# Fitting a minibinder to a mixed charged and greasy site on O-acetylhomoserine sulfhydrylase

This site on bacterial O-acetylhomoserine sulfhydrylase posed a problem of mixed chemistry. Hydrophobic side chains lay among arginines, lysines and a glutamate, so a binder had to cover the greasy surface while leaving the charges with partners or access to water.

Target sequence: MPDADIDHRYDYAPEYLSGILNSVKTIAMVGASPDKTKFSYGVLRVLHETGYDMVPINPRPDVTEIRGLKVFNSLAEVDRPIDMVQVFRRREDFYGVAEEAVAVGAKVLWGQIGVYDDAAARMAEEAGLQVVMDRCPKIELFRPFWKPRLDLAI

Starting binder, 66 residues: NPLLVLTPAEEEEFARLMMIATDRFDDEVMRKAIRYFFRFNKSDSAAEKREIIRELRELVEREENQ

Predicted complex (target, then binder):
């Protein structure tokens, strides 16, 4: 069973965040956008160039590619195992996306800054996922070097 | 000896410079910054890490003046 005692409202242990970022390869971004002015585009760009296998998710059927990456219209349609679901959606959407992440067998659920829901976290953790909320994986990837050195799986 | 390790302020500066370099500039600048990030993470030398911070600062300053 995953750690049921994580208090998601406070600082995560550095080892928790670095352990996740070191272990995941395939990251599905729910809320990916081809619009270069969106924060999700910038995060997708950086994570992809760092070496993660990025899988953009966008429900619009006319959005087929972002930065040369094939877009899937839902998590259920992704053609390979997903290690982490990163949620770049409104806070209100988080629980539903968390359910989808559990259903596809993801290992990690990560809510972007402003994206959090304690009930979603409990449900996902009870299903065996590790959960991070209200954080940016780009920021945490580059976060301070007083923490354990990152050794990326990629 | 404090010269043998980075200070918290130096670590925060590197993180800030990485955020600027990966947010504000084109893919070429971002890739240079990411190469600095991997060099920084592989290094066990505070002196080398300080040099990497200096080089990244110069990159960011140069690009901000474009």
């Amino acid at each position: 069973m995953p750690d049921a005692d994580i208090d998601h409202r406070y600082d995560y242990a550095p080892e928790y965040l670095s352990g996740i970022l070191n272990s995941v390869k395939t990251i599905a971004m729910v809320g990916a956008s081809p619009d270069k002015t969106k924060f999700s585009y910038g995060v997708l760009r950086v994570l992809h160039e760092t070496g993660y296998d990025m899988v953009p998710i966008n429900p619009r059927p006319d959005v087929t590619e972002i930065r040369g990456l094939k877009v899937f219209n839902s998590l259920a349609e992704v053609d390979r195992p997903i290690d982490m679901v990163q949620v770049f959606r409104r806070r209100e959407d988080f629980y539903g996306v968390a359910e989808e992440a559990v259903a596809v067998g993801a290992k990690v659920l990560w809510g972007q800054i402003g994206v959090y829901d304690d009930a979603a976290a409990r449900m996902a953790e009870e299903a065996g996922l590790q959960v991070v909320m209200d954080r940016c994986p780009k920021i945490e990837l580059f976060r301070p070097f007083w923490k354990p050195r990152l050794d990326l799986a990629i | 000896n404090p010269l043998l390790v980075l200070t918290p302020a130096e670590e925060e500066e590197f993180a800030r410079l990485m955020m600027i370099a990966t947010d504000r500039f084109d893919d070429e600048v971002m890739r240079k910054a990411i190469r600095y990030f991997f060099r920084f993470n592989k290094s066990d030398s505070a002196a080398e890490k300080r040099e990497i911070i200096r080089e990244l600062r110069e990159l960011v300053e140069r690009e901000e003046n474009q």

All structures and outcomes here were computed, and none was checked by experiment.

The binder's first helix lay against target K138, I139, F142 and P144. Its second ran across target R45, V46, E49, T50 and L141, while the connecting loop made backbone hydrogen bonds with target R45. Each design was built on and compared with the reference, meaning the best design up to then. Substitutions always refer to the binder.

## 1. K42M

K42M was predicted to bind worse. Neither lysine nor methionine at this second-helix position made lasting contact with the target. Binder R31 moved away from the like charge of target R67, which should not have hurt, so the contacts did not explain the loss.

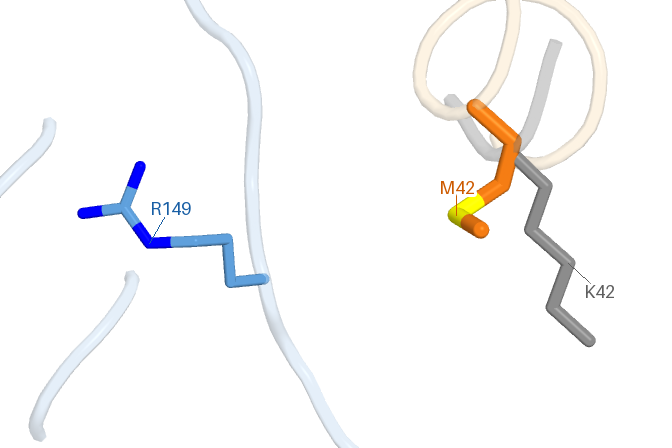
K42M near target R149, with the old side chain in gray, the new one in orange and target residues in blue, as in all the close-ups. Dashes in these pictures mark polar contacts in a single prediction; the text counts only contacts that most of the models share.

## 2. M30W

The predicted effect of M30W was strongly negative. In the second helix, M30 had nestled against target R45, V46 and E49, and with tryptophan the binder could not be placed reliably. A rigid double ring was probably too bulky for the space that methionine had filled.

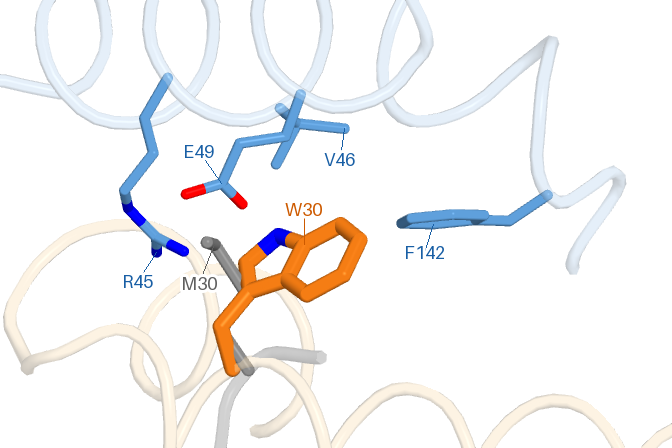
M30W with target R45, V46, E49 and F142.

## 3. I34V

I34V was a much poorer predicted binder. I34, one turn beyond M30, had rested against target E49, and the valine variant had no dependable binding mode. Valine is only one carbon smaller, which suggested that the full reach of isoleucine mattered.

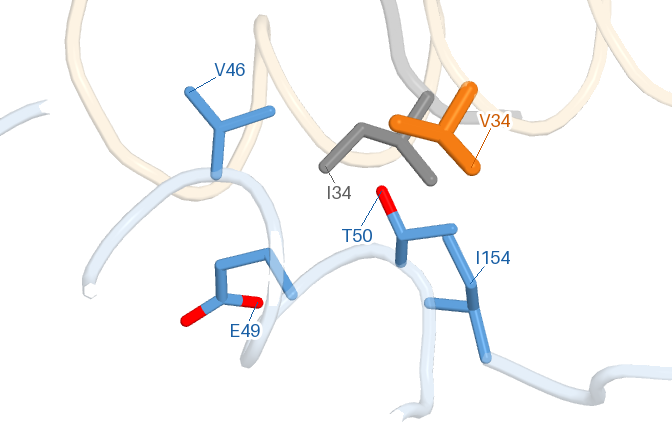
I34V with target V46, E49, T50 and I154.

## 4. F37Q+F38M+F40N

F37Q+F38M+F40N was far inferior by the score. F37 had covered target L141 and F142, F38 had met target T50, and F40 had no regular partner on the target. With these rings gone from the second helix, the placement became uncertain. Lost hydrophobic cover was a likely cause, though no single substitution could be blamed.

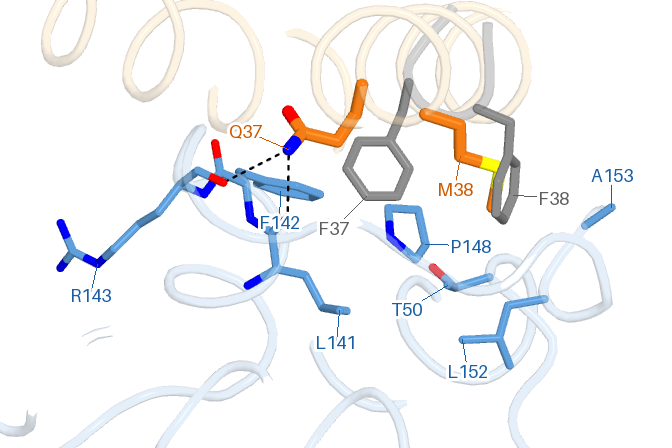
F37Q and F38M with target residues including T50, L141 and F142.

## 5. M30E+F37L

M30E+F37L was predicted to be strongly deleterious. It put a charge where M30 had met target R45, V46 and E49, and shrank the side chain covering target L141 and F142. No trustworthy complex emerged, and this design alone could not separate the two effects.

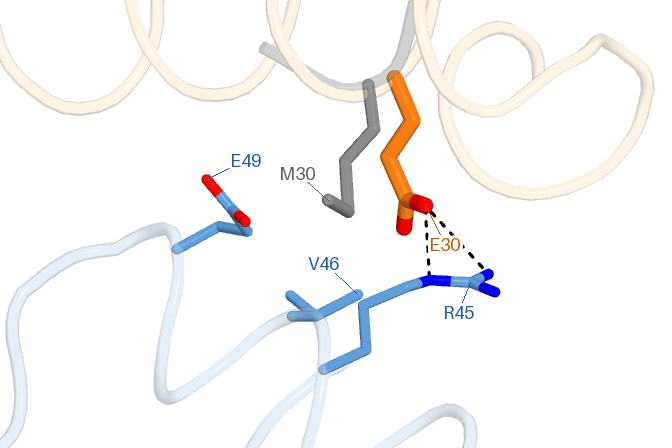
M30E with target R45, V46 and E49.

## 6. A15Y+M19F

A15Y+M19F was a poorer predicted binder. In the first helix, A15 had only grazed target F142, while M19 lay against target K138 and I139. The variant's position on the target was unresolved. Two new rings a turn apart may have crowded this face.

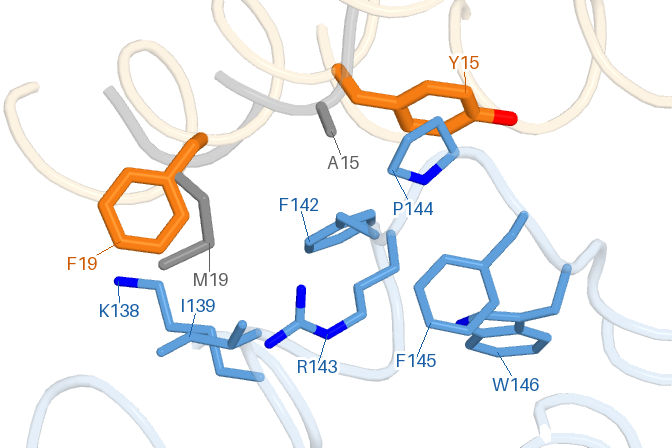
A15Y and M19F with target residues including K138, I139, F142 and P144.

## 7. M30E

M30E alone was predicted to bind much worse. It again left no reliable complex, so design 5 had not needed F37L to suffer. Although glutamate might have paired with target R45, it would also have brought a carboxylate next to target E49 and the nonpolar V46, probably at a high cost.

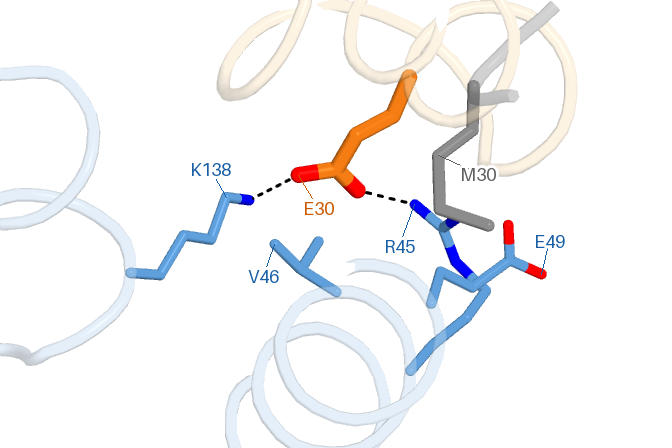
M30E with target R45, V46, E49 and K138.

## 8. M30I+N41D

For M30I+N41D, the predicted effect was sharply negative. M30 had fitted against target R45, V46 and E49, N41 had brushed target L150, and the variant could not be docked with any certainty. Branched isoleucine may have been the wrong shape despite being hydrophobic, but the new charge at 41 was an equally open explanation.

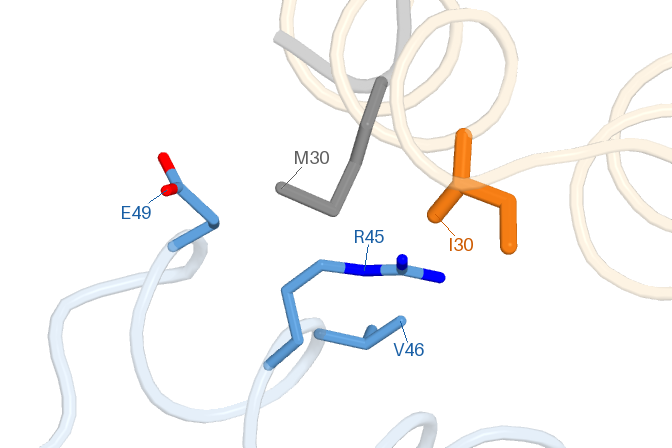
M30I with target R45, V46 and E49.

## 9. P8L

P8L was predicted to bind far better and became the reference. Proline, near the start of the first helix, had made no sustained target contact, whereas leucine reached target F145. Elsewhere, binder N41 settled against target L150 and hydrogen-bonded to its backbone. The gain plausibly came from added hydrophobic contact and a better-seated binder.

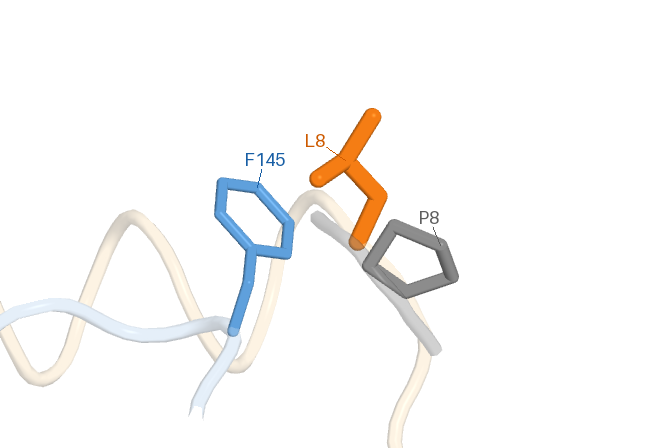
P8L with target F145.

## 10. E11W+M19N+D27V

E11W+M19N+D27V was predicted to be highly deleterious. E11 had touched target P144, M19 had covered target K138 and I139, and D27 had formed salt bridges with target R45 and R67. No credible binding mode remained. Valine could not replace those charge pairs and asparagine offered little nonpolar surface, but their shares of the loss were unknown.

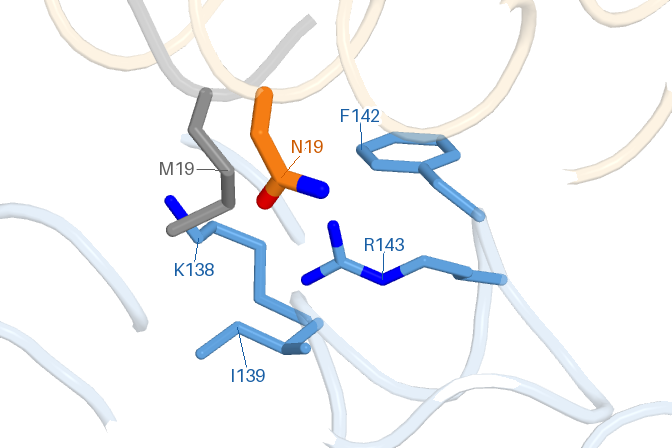
M19N with target K138, I139, F142 and R143.

## 11. A15V

A15V was much inferior by the score. In the reference, A15 sat against target P144, and valine added contact with target R143. However, the binder shifted, separating L8 from target F145 and F37 from target L150, and breaking the hydrogen bond from N41 to L150. Branching so close to the backbone may have pushed the helix out of place.

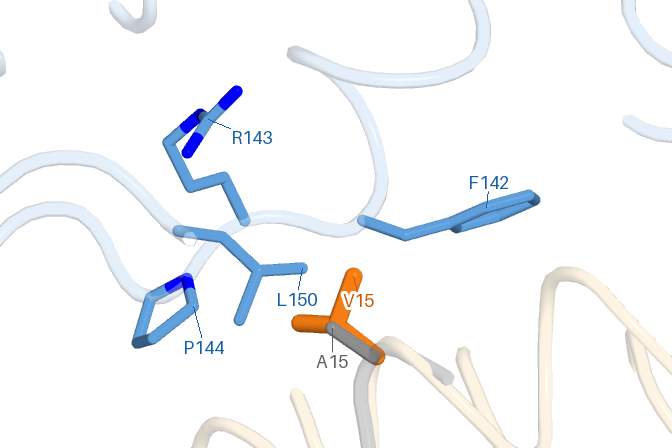
A15V with target F142, R143, P144 and L150.

## 12. M19L+F37W

M19L+F37W was predicted to be neutral, so the reference stayed. L19 kept target I139 and exchanged K138 for F142. W37 retained target L141, F142 and L150 and also reached T50. These gains may have been offset by the loss of binder N41's hydrogen bond to target L150 and binder D44's salt bridge with target R149.

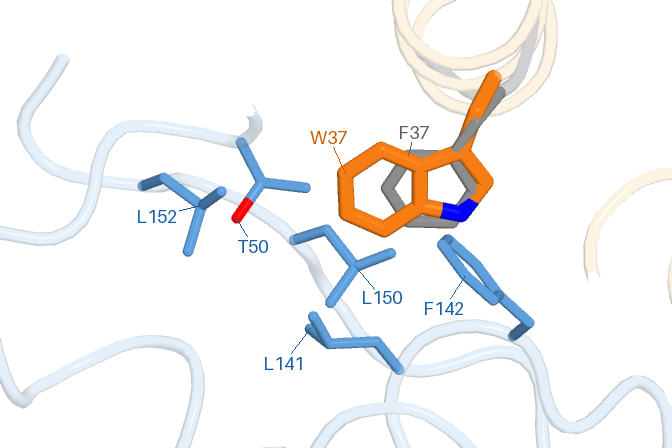
F37W with target T50, L141, F142, L150 and L152.

## 13. E11L+A15H+F37W

E11L+A15H+F37W was superior by the score and was carried forward with P8L. H15 hydrogen-bonded to the backbone of target I139 and leaned on target F142 and R143, where alanine had met P144. W37 covered target T50, L141 and F142 but gave up L150, and L11 lacked the contact E11 had made with target P144.

The binder shifted, bringing M19 onto target F142, while L8 left target F145, T22 left F142 and F38 left L152. Histidine's mix of ring surface and hydrogen bonding was an attractive explanation for the gain, but it was never tested alone.

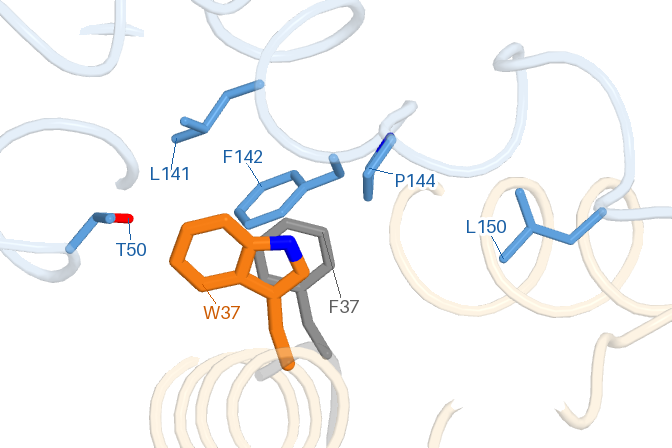
F37W with target T50, L141, F142, P144 and L150.

## 14. L3G+E12Q+D27F

L3G+E12Q+D27F was a far poorer predicted binder. Its placement was unreliable, although neither L3 nor E12 had held a lasting target contact. Suspicion therefore fell on D27F, which removed the salt bridges to target R45 and R67. As in design 10, however, the acid was not changed in isolation.

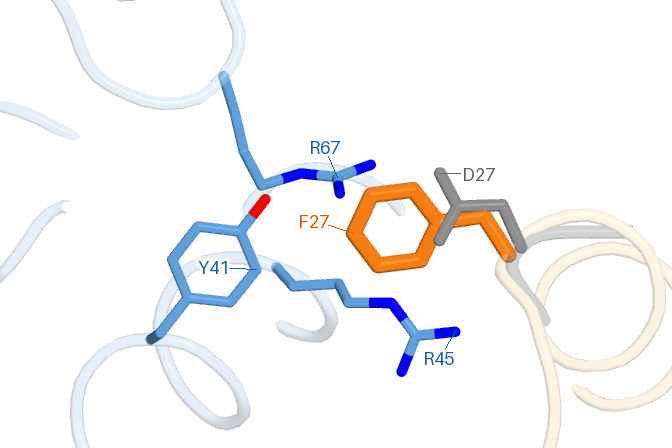
D27F with target Y41, R45 and R67, the variant overlaid on the earlier design's pose.

## 15. H15Y+M19S

H15Y+M19S was predicted to bind considerably worse. Y15 touched target F142, R143 and P144 but lacked histidine's hydrogen bond to the I139 backbone. S19 lost methionine's contacts with target K138, I139 and F142. The binder also moved, and T22 gained target F142 while losing V46 and a hydrogen bond to K138. Either substitution could have loosened the first helix.

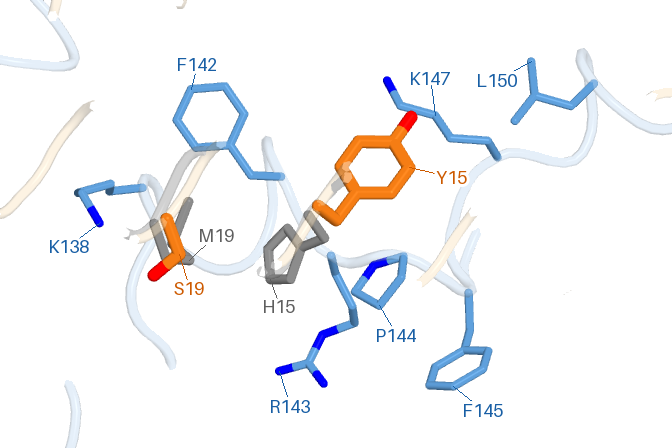
H15Y and M19S with target residues including K138, F142, R143 and P144.

## 16. L4V+L6A+M30R

The predicted effect of L4V+L6A+M30R was heavily negative. L4 and L6, in the N-terminal loop, had no persistent target contacts, whereas M30 lay against target R45, V46 and E49. No convincing complex formed. Arginine could in principle have paired with E49, but a bulky cation beside R45 and V46 was the likeliest source of trouble.

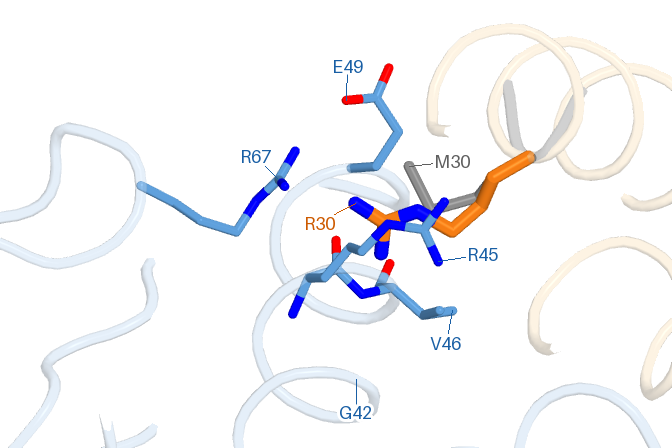
M30R with target G42, R45, V46, E49 and R67, the variant superimposed on the earlier design's pose.

## 17. F14E

F14E was predicted to be deleterious. F14, in the first helix, had no stable target contact, and glutamate only skimmed target F142 and P144. The contacts offered little explanation, although the ring may have supported the binder's own fold.

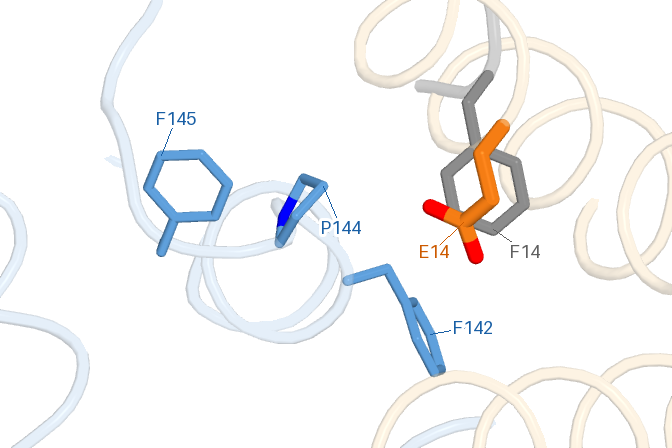
F14E with target F142, P144 and F145.

## 18. M19L+F38K

M19L+F38K was a better predicted binder and became the reference. L19 kept only target I139, releasing K138 and F142. Binder T22 regained target F142 but lost its hydrogen bond to K138. Position 38 had marginal contact with target T50 before and after, so the contacts did not readily account for the gain. Lysine may have suited that peripheral position better, but the two substitutions were not separated.

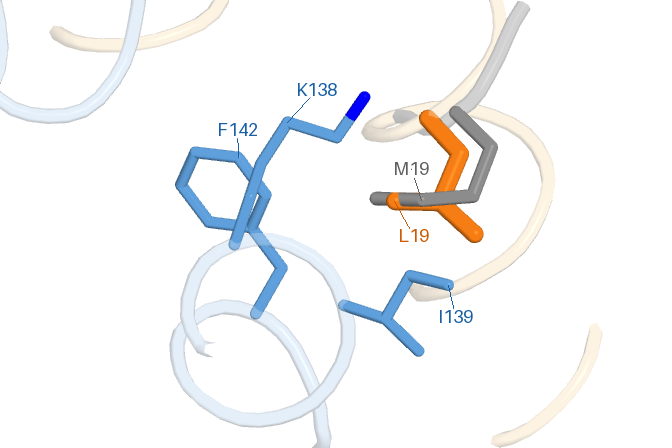
M19L with target K138, I139 and F142.

## 19. V5E+M30S

V5E+M30S was inferior by the score. E5 lost valine's faint contact with target R149. S30 hydrogen-bonded to target R45 and E49 but gave up methionine's packing, including that against V46. The binder shifted, T22 left V46, and the backbone hydrogen bonds of F25 and D26 with R45 disappeared. The new polar contacts apparently did not repay these losses, though V5E may have contributed.

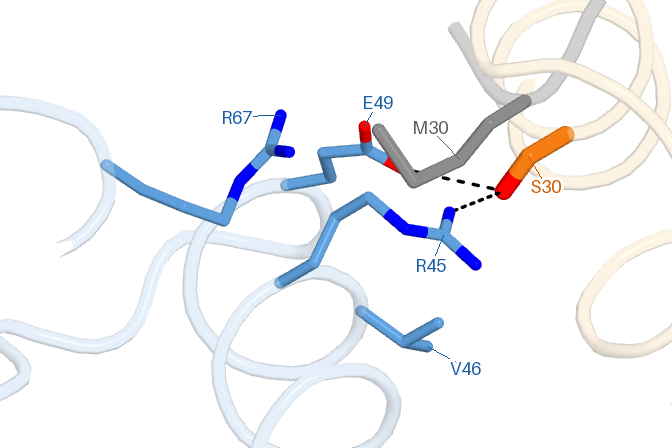
M30S with target R45, V46, E49 and R67.

## The resulting binder

The best overall was design 18, which carried P8L+E11L+A15H+M19L+F37W+F38K. It was predicted to bind far better than the starting binder, and its interface was modelled with confidence.

Final sequence: NPLLVLTLAELEEFHRLMLIATDRFDDEVMRKAIRYWKRFNKSDSAAEKREIIRELRELVEREENQ

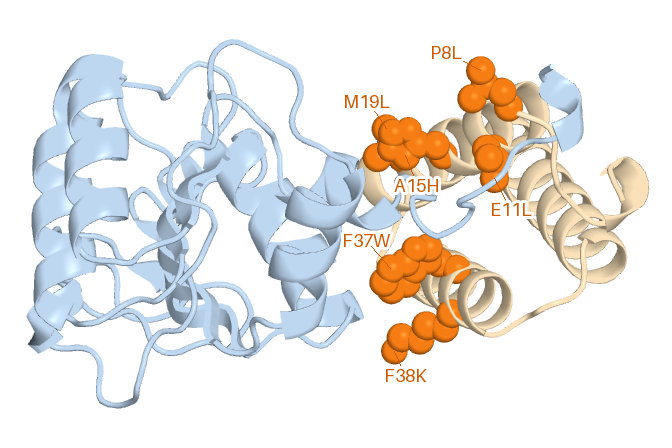
The whole final complex, with the target in pale blue, the binder in pale orange and side chains that differ from the start as orange spheres.

## What the target wants from a binder

Around target R45, V46 and E49, the predictions favored the original residues. Binder M30 supplied a flexible, nonpolar chain, and every design replacing it fared worse. I34 lay against target E49 and T50 and did not tolerate shortening to valine. Around them, D27 paired with target R45 and R67, R31 paired with target E49, and T22, F25 and D26 made backbone hydrogen bonds with R45.

Around target F142, the predictions favored hydrophobic cover from M18 and T22, leucine or methionine at 19 against target I139, and an aromatic ring at 37 against target L141 and F142. H15 added a hydrogen bond to the I139 backbone, D23 paired with target K138, and L11 met target P144 in the final model. Leucine at 8 gave the only gain traceable to one substitution, although its contact with target F145 did not persist. Position 38 accepted lysine.

The predictions argued against bulk or charge at 30, valine at 15 or 34, glutamate at 14 and methionine at 42. With less certainty, because other substitutions came along, they also disfavored removing the acid at 27 or placing small polar residues at 19.